# Refining a minibinder against an ArsR-family regulator

The target is an ArsR-family transcriptional regulator from Kosmotoga, or possibly one domain of it.

Target sequence: MMLSPKEFKKHLIETAISILWDQWEKLGAWIGPGERFKFYSDPEAAVVFSGYFSRYEKRLQKISEEWISANKEHLNTVRLKRMSKELSNEYGITVPTKLKIEVTGKSKFSKFIRELDVLLPENLLPRLRLLFGCSTKAEVIFHLLTAGNSNSNQIAKERFLNQKAVFIELNKLARAGLLIEKTVGRERIFSISPNFVSVLPKPISSNSVSWVLLSAAFMVERCLSDDYLDDEYLIFSTFNDFRKTLASMLNKAMECNVSLKQESAQGFYSSVVDYWICLTKKATGR

Starting design, a 91-residue minibinder: MDEKIYEEAVERAMNYLDFEMGFDDEEIGNKFLNYMKSDDDVKKLIEDAIKKILKNYYGIDIDDEELLEEMVELVWEKHKDEVEELRRRYR

Predicted starting complex, target first:
Amino acid sequence: MMLSPKEFKKHLIETAISILWDQWEKLGAWIGPGERFKFYSDPEAAVVFSGYFSRYEKRLQKISEEWISANKEHLNTVRLKRMSKELSNEYGITVPTKLKIEVTGKSKFSKFIRELDVLLPENLLPRLRLLFGCSTKAEVIFHLLTAGNSNSNQIAKERFLNQKAVFIELNKLARAGLLIEKTVGRERIFSISPNFVSVLPKPISSNSVSWVLLSAAFMVERCLSDDYLDDEYLIFSTFNDFRKTLASMLNKAMECNVSLKQESAQGFYSSVVDYWICLTKKATGR
Amino acid sequence: MDEKIYEEAVERAMNYLDFEMGFDDEEIGNKFLNYMKSDDDVKKLIEDAIKKILKNYYGIDIDDEELLEEMVELVWEKHKDEVEELRRRYR
């Protein structure tokens, strides 16, 4: 049913931390058993949001730092910086003042880092990065495989990429015969050609973990601030003020069978809670 | 059970126990001790971890009680002195 603001904030934080531990497990940090989520691994989302959620679970930052030290070649630092900038500029989320991209020294946490298994099905993005380079090309192919036919703006927005770089790579891949371009109205839509898709892994998971974690961080930071957490009417009003943003973020995170069109502020808040619960059930395969 | 799966599950369980005990972190170590008051509490944690590891990462619903007990004892024997040291340090 409806969770109170305090209960919802706790649920958001706990779920995000569980998703991040699952991400680190997929990326080779053997921490032990946790909840499994049906997401492809996303190294930059894991790093950025481990930084954000470390205020609630400090070991996330330590694992992130050890992973970076051992796995620099799998990390798209340009995308990492762009994602961090977008969190601040577009969503008003306070990120740590400095993300530790350059890590020195080892901690006792280094023992948990195993070699990243790029053949693990959930590690499609790292695998594609080995094949096509740790750059925009791999991201484009990954998006088209896992999210389907798209234009350059959709790919850039959903993957936190430079739109012009995405367009250049799309055109190169189309000229090479690996993508099919179709004009639909004013939009140039790209898809992976049948011959190319036949030699690529089939999608098995959702590619939206970055948007799930962003949705959680946004709600925790902007909607459920400790300054106002005891004032339910202000909280409901705050959620209502972010109606358009929340609907957009949650839709990118995962399509759920929960309407976000409630008229009242309290009704909208309740629908967001229900949407998040639905999303987490779909992500665990329940 | 495949020997590789056995070895990896034991290693994952050992890592999990090390992580939960917090190494030298006093706050995490004290929290661990507040919930793990007896050796049987720790062994239950290990057992639950091994079951989850086998299920979640290897697709195995272990039904061999003797094998499960062997795996739990292997992890416990490796960590029992460290658990006692933690108790003395943070009591």

The binder's first helix lies against a target loop running from Trp30 to Pro33, and its third helix also meets Pro33. The binder's Phe19 and Phe23 reach toward the target's helices, where aromatic and positively charged side chains sit together. All structures and binding outcomes here come from computation, and none is measured. Each swap changes a binder residue in the best design so far.

## Trial 1: Asn15Val and Phe23Tyr

The binder bearing Asn15Val and Phe23Tyr is predicted to stick to the target less well than the starting design. In helix 1, binder Asn15 hydrogen-bonds to the backbone of target Trp30. Valine touches that residue, but its side chain cannot form the bond. The new tyrosine keeps phenylalanine's contacts with target Lys108, Lys111 and Phe112. The lost bond is a plausible cause, though the pair cannot be separated here. Both swaps are dropped.

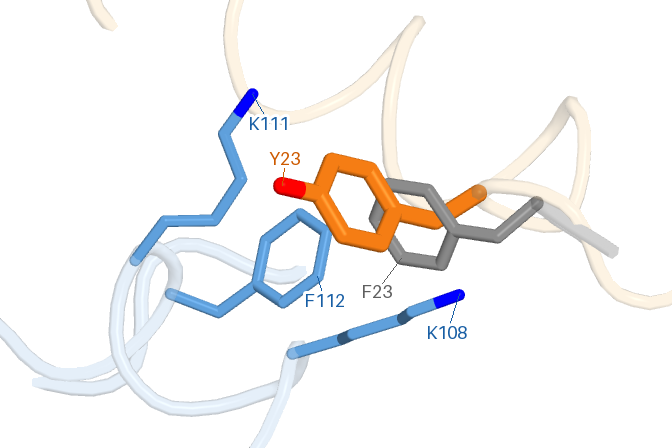
Phe23Tyr beside target Lys108, Lys111 and Phe112, with the old side chain gray, the new one orange and target residues blue. Each close-up shows one of several predicted models, with close polar atoms joined by dashes; the text counts only contacts that most of the models share.

## Trial 2: Asp18Gln and Tyr57Thr

Per the model, Asp18Gln with Tyr57Thr probably lowers affinity for the target. Neutral glutamine gives up helix 1's salt bridge to target Lys111. In helix 3, binder Tyr57 rests against target Glu25, Pro33 and Arg36 and hydrogen-bonds to the Gly32 backbone, whereas the shorter threonine only grazes Arg36. Either loss could matter, and neither swap is kept.

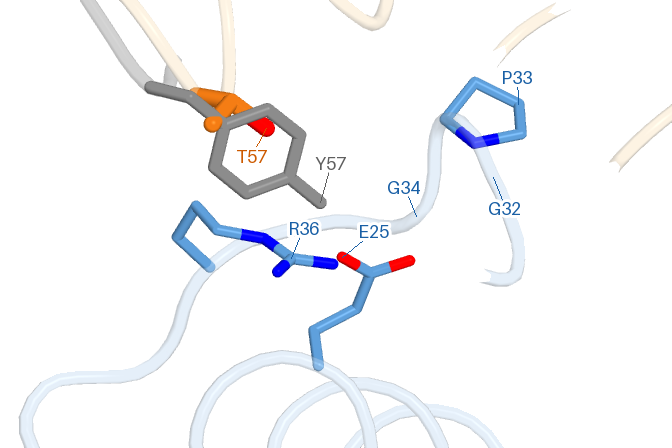
Tyr57Thr with target Glu25, Gly32, Pro33 and Arg36.

## Trial 3: Glu47Lys and Leu86Ala

Glu47Lys with Leu86Ala is expected to improve binding. These positions, in helices 3 and 4, make no lasting contact with the target before or after. Elsewhere, the backbone of binder Gly22 gains a hydrogen bond to target Arg59 and binder Asp24 meets target Phe109, while binder Tyr57 loses its bond to target Gly32. The effect may be indirect, as the contacts offer no clear explanation. Both swaps are carried forward.

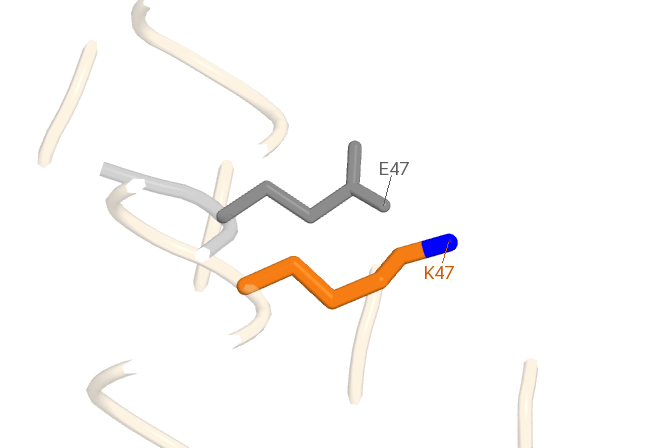
Glu47Lys, with no target residue near enough to draw.

## Trial 4: Glu11Phe and Tyr16Val

With Glu11Phe and Tyr16Val, the binder is expected to bind much less tightly. Both sit in helix 1. Phenylalanine touches target Trp30 and Arg114 but cannot replace glutamate's salt bridge to the arginine. Valine still meets target Gly32 and Pro33, though it is smaller than tyrosine and generally less suited to a helix. Lost charge pairing and poorer coverage of the loop may both contribute. The pair is discarded.

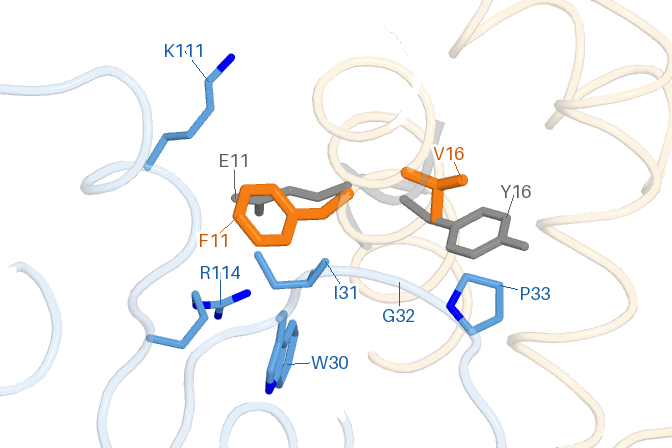
Glu11Phe and Tyr16Val near target Trp30, Gly32, Pro33 and Arg114.

## Trial 5: Phe19Tyr

The binder bearing Phe19Tyr is predicted to hold the target far more weakly than the best design so far. From helix 1, binder Phe19 nestles among target Trp21, Ile31, Arg59, Ile63, Phe109 and Phe112. Tyrosine adds hydrogen bonds to Trp21 and Arg59 but loses Ile63, Phe109 and Phe112. This largely nonpolar pocket seems to accommodate a hydroxyl only at the expense of packing, which the new bonds do not repay. Phenylalanine stays.

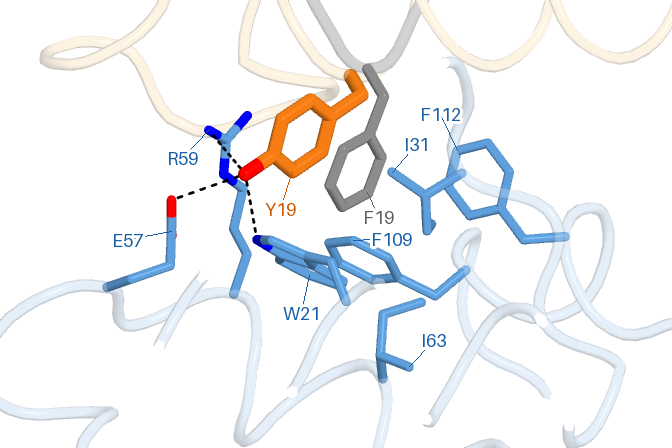
Phe19Tyr among target Trp21, Ile31, Arg59, Ile63, Phe109 and Phe112.

## Trial 6: Phe23Asp

Per the model, Phe23Asp probably reduces affinity. Binder Phe23, in the loop after helix 1, lies against target Lys108, Phe109, Lys111 and Phe112. Aspartate still touches Lys108 and forms a salt bridge with Lys111, but leaves both aromatic rings. Despite its lysines, this patch appears to favor nonpolar cover over an extra charge pair. The swap is not kept.

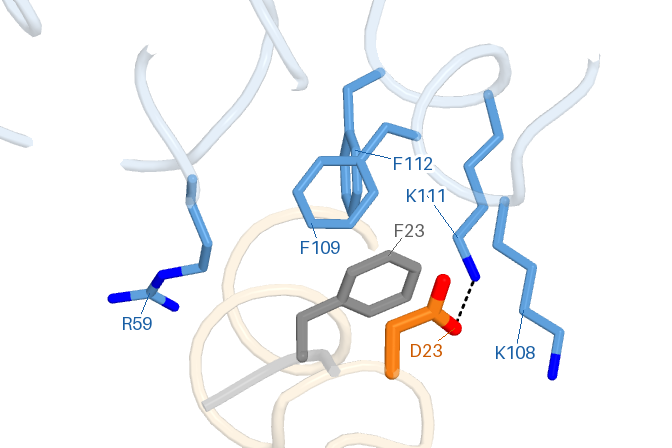
Phe23Asp beside target Lys108, Phe109, Lys111 and Phe112.

## Trial 7: Tyr16Glu and Ile28Met

Tyr16Glu with Ile28Met is expected to weaken binding greatly. Beforehand, binder Tyr16 covers target Gly32 and Pro33, and binder Ile28, in helix 2, leans on target Arg59. The altered binder cannot be placed reliably, so its contacts are unknown. Trading a ring for a charge beside proline may be costly, but that is conjecture. Both swaps are set aside.

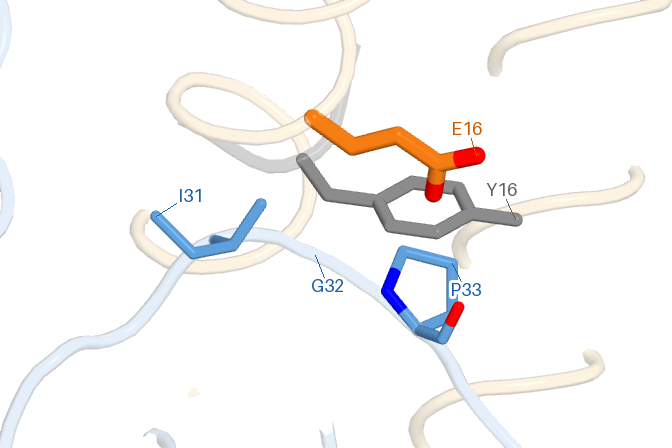
Tyr16Glu with target Ile31, Gly32 and Pro33.

## Trial 8: Phe23Ile

With Phe23Ile, the binder is expected to bind about as tightly. Isoleucine loses contact with target Lys111 but keeps Lys108, Phe109 and Phe112. Set beside the aspartate result, this suggests that the position needs a nonpolar group that reaches the target's rings, and that it need not be aromatic. With no gain predicted, phenylalanine remains.

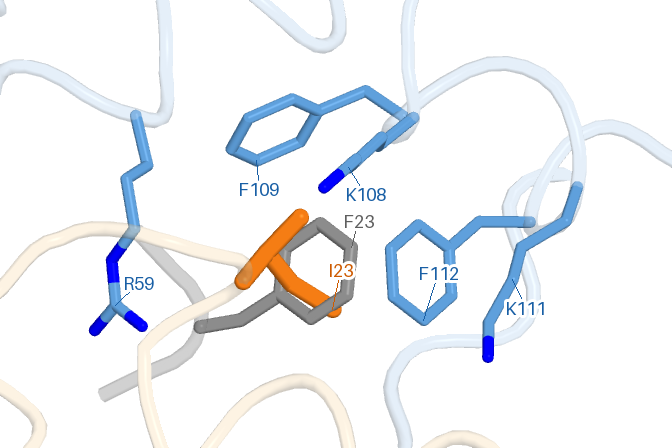
Phe23Ile near target Lys108, Phe109, Lys111 and Phe112.

## Trial 9: Lys52Leu and Ile53Asn

The binder bearing Lys52Leu and Ile53Asn is predicted to stick less well than the best design so far. Both helix 3 positions touch target Pro33 before and after, so their contacts do not explain the decline. Polar asparagine may be a poorer partner for the proline ring. Binder Gly22 also loses its bond to target Arg59, but that happens with Phe23Ile at no evident cost. Neither swap is retained.

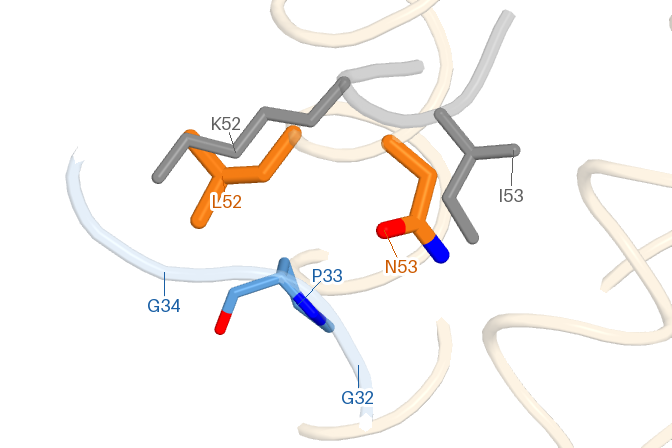
Lys52Leu and Ile53Asn beside target Gly32, Pro33 and Gly34.

## Trial 10: Lys52Gly

Per the model, Lys52Gly probably lowers affinity. The lysine lies against target Pro33, which glycine hardly reaches. Binder Tyr57 gains hydrogen bonds to the target backbone at Gly32 and Gly34, apparently without compensating. Lost packing or a more flexible helix 3 could be responsible, and lysine stays.

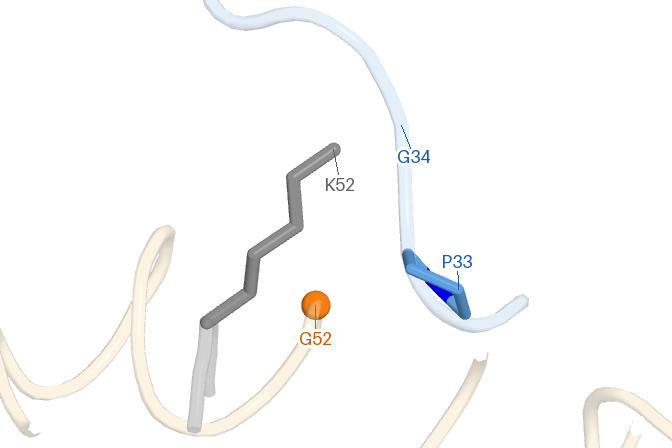
Lys52Gly with target Pro33 and Gly34.

## Trial 11: Phe23Asp and Tyr57Lys

Phe23Asp with Tyr57Lys is expected to weaken binding sharply. Aspartate again abandons target Phe109 and Phe112, this time pairing with Lys108. The new lysine keeps tyrosine's contact with target Glu25 and hydrogen-bonds to the Gly34 backbone, while its own backbone bonds to target Arg36. The drop exceeds that for Phe23Asp alone, suggesting that lysine adds a cost despite those bonds. Both are dropped.

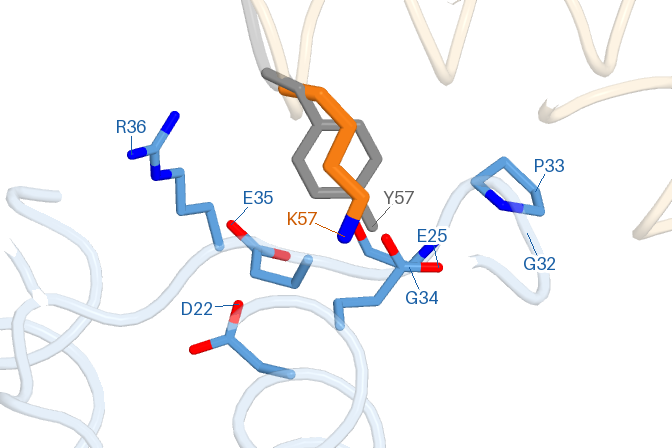
Tyr57Lys near target Glu25, Gly34 and Arg36, with the old binder laid onto the new pose.

## Trial 12: Asn30Lys and Ala49Gly

With Asn30Lys and Ala49Gly, the binder is expected to bind more tightly. Binder position 30, in helix 2, has no stable target contact with either side chain. In helix 3, alanine rests on target Pro33, while glycine only brushes it. The contacts do not account for the gain, and neither swap can be credited alone. Both are carried forward.

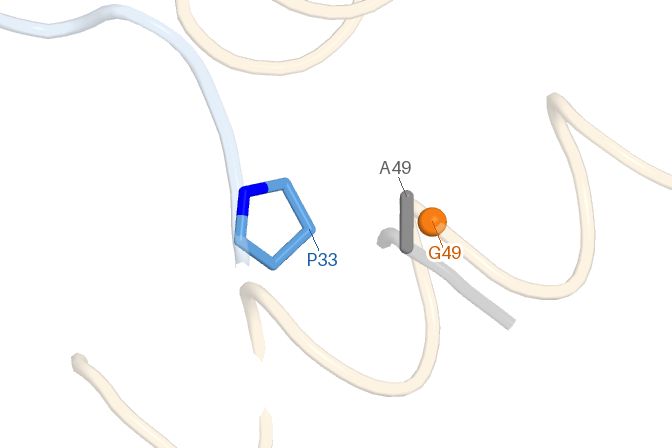
Ala49Gly beside target Pro33.

## Trial 13: Ile28Leu

The binder bearing Ile28Leu is predicted to stick to the target better than the best design so far. Isoleucine presses on target Arg59, whereas leucine only skims Glu57 and Arg59. Binder Phe19 picks up contact with target Phe109, though the salt bridge from binder Arg12 to target Glu25 disappears, as does binder Gly22's bond to the arginine. Leucine branches farther from the backbone and suits helices, which may help its neighbors settle. The swap is kept.

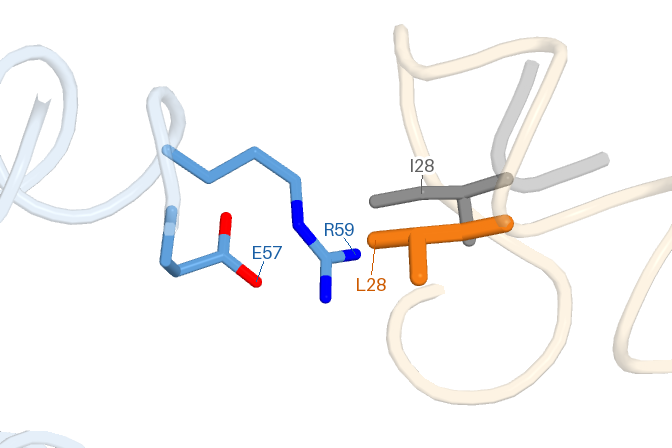
Ile28Leu near target Glu57 and Arg59.

## Trial 14: Phe23Tyr

Per the model, Phe23Tyr probably leaves affinity about the same. Tyrosine preserves the contacts with target Lys108, Phe109, Lys111 and Phe112 and adds a hydrogen bond to the Lys108 backbone, with no clear benefit. This points toward Asn15Val as the liability in trial 1, although the binder has changed since. Phenylalanine stays.

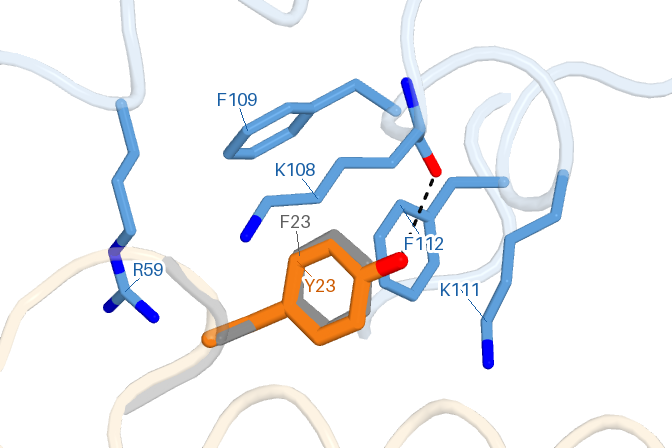
Phe23Tyr with target Lys108, Phe109, Lys111 and Phe112.

## Trial 15: Asn15Ile and Gly49Ile

Asn15Ile with Gly49Ile is expected to weaken binding. Binder Ile15 touches target Trp30, Phe112 and Arg114 but, like valine, forfeits the hydrogen bond to the Trp30 backbone. Binder Ile49 restores packing against target Pro33, while binder Phe23 slips off target Lys108 and Phe109. The missing bond is again a suspect, though added bulk at either site may shift the fit. Neither swap is kept.

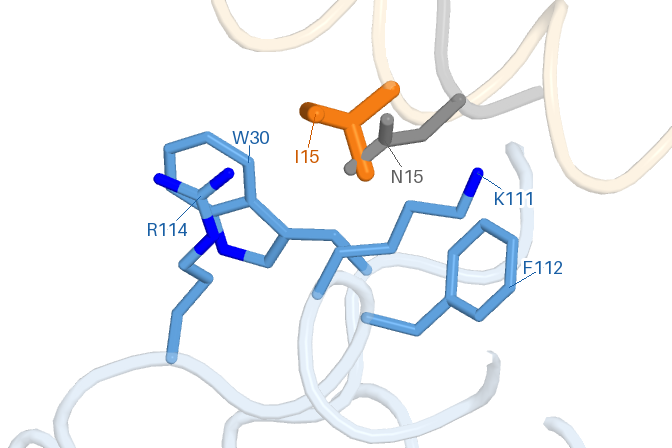
Asn15Ile near target Trp30, Phe112 and Arg114.

## The final design

The best design overall comes from trial 13 and carries Ile28Leu, Asn30Lys, Glu47Lys, Ala49Gly and Leu86Ala. It is predicted to bind far better than the start, with a confidently modelled interface.

Final sequence: MDEKIYEEAVERAMNYLDFEMGFDDEELGKKFLNYMKSDDDVKKLIKDGIKKILKNYYGIDIDDEELLEEMVELVWEKHKDEVEEARRRYR

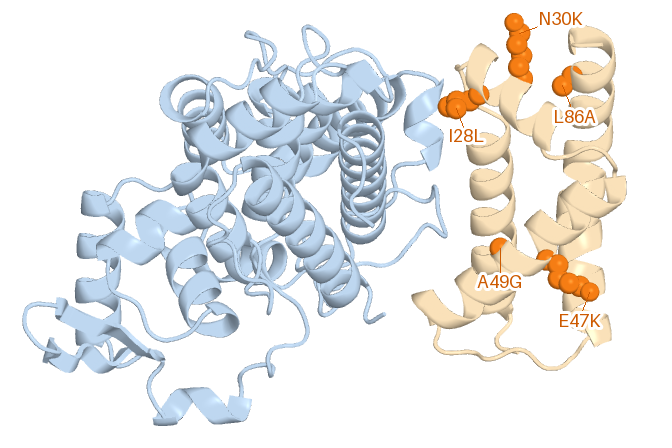
The final complex, with the target pale blue, the binder pale orange and side chains that differ from the start as orange spheres.

## What this target wants from a binder

The predictions favor phenylalanine at binder position 19, in the pocket lined by target Trp21, Ile31, Ile63 and Phe112. Binder position 23 is more permissive: phenylalanine, isoleucine and tyrosine all cover target Phe109 and Phe112. Leucine is preferred to isoleucine at binder position 28, and lysine to glycine at 52.

Paired swaps give more tentative support to the binder's Asn15 for its bond to the target backbone, Glu11 and Asp18 for their salt bridges, and Tyr16, Ile53 and Tyr57 around the target's Pro33 and Glu25. Positions with little or no target contact are also worth exploring, since the retained swaps all end up there.

The predictions argue against a hydroxyl on the binder's Phe19, aspartate at its position 23 and, more generally, giving up nonpolar packing to gain a hydrogen bond or salt bridge.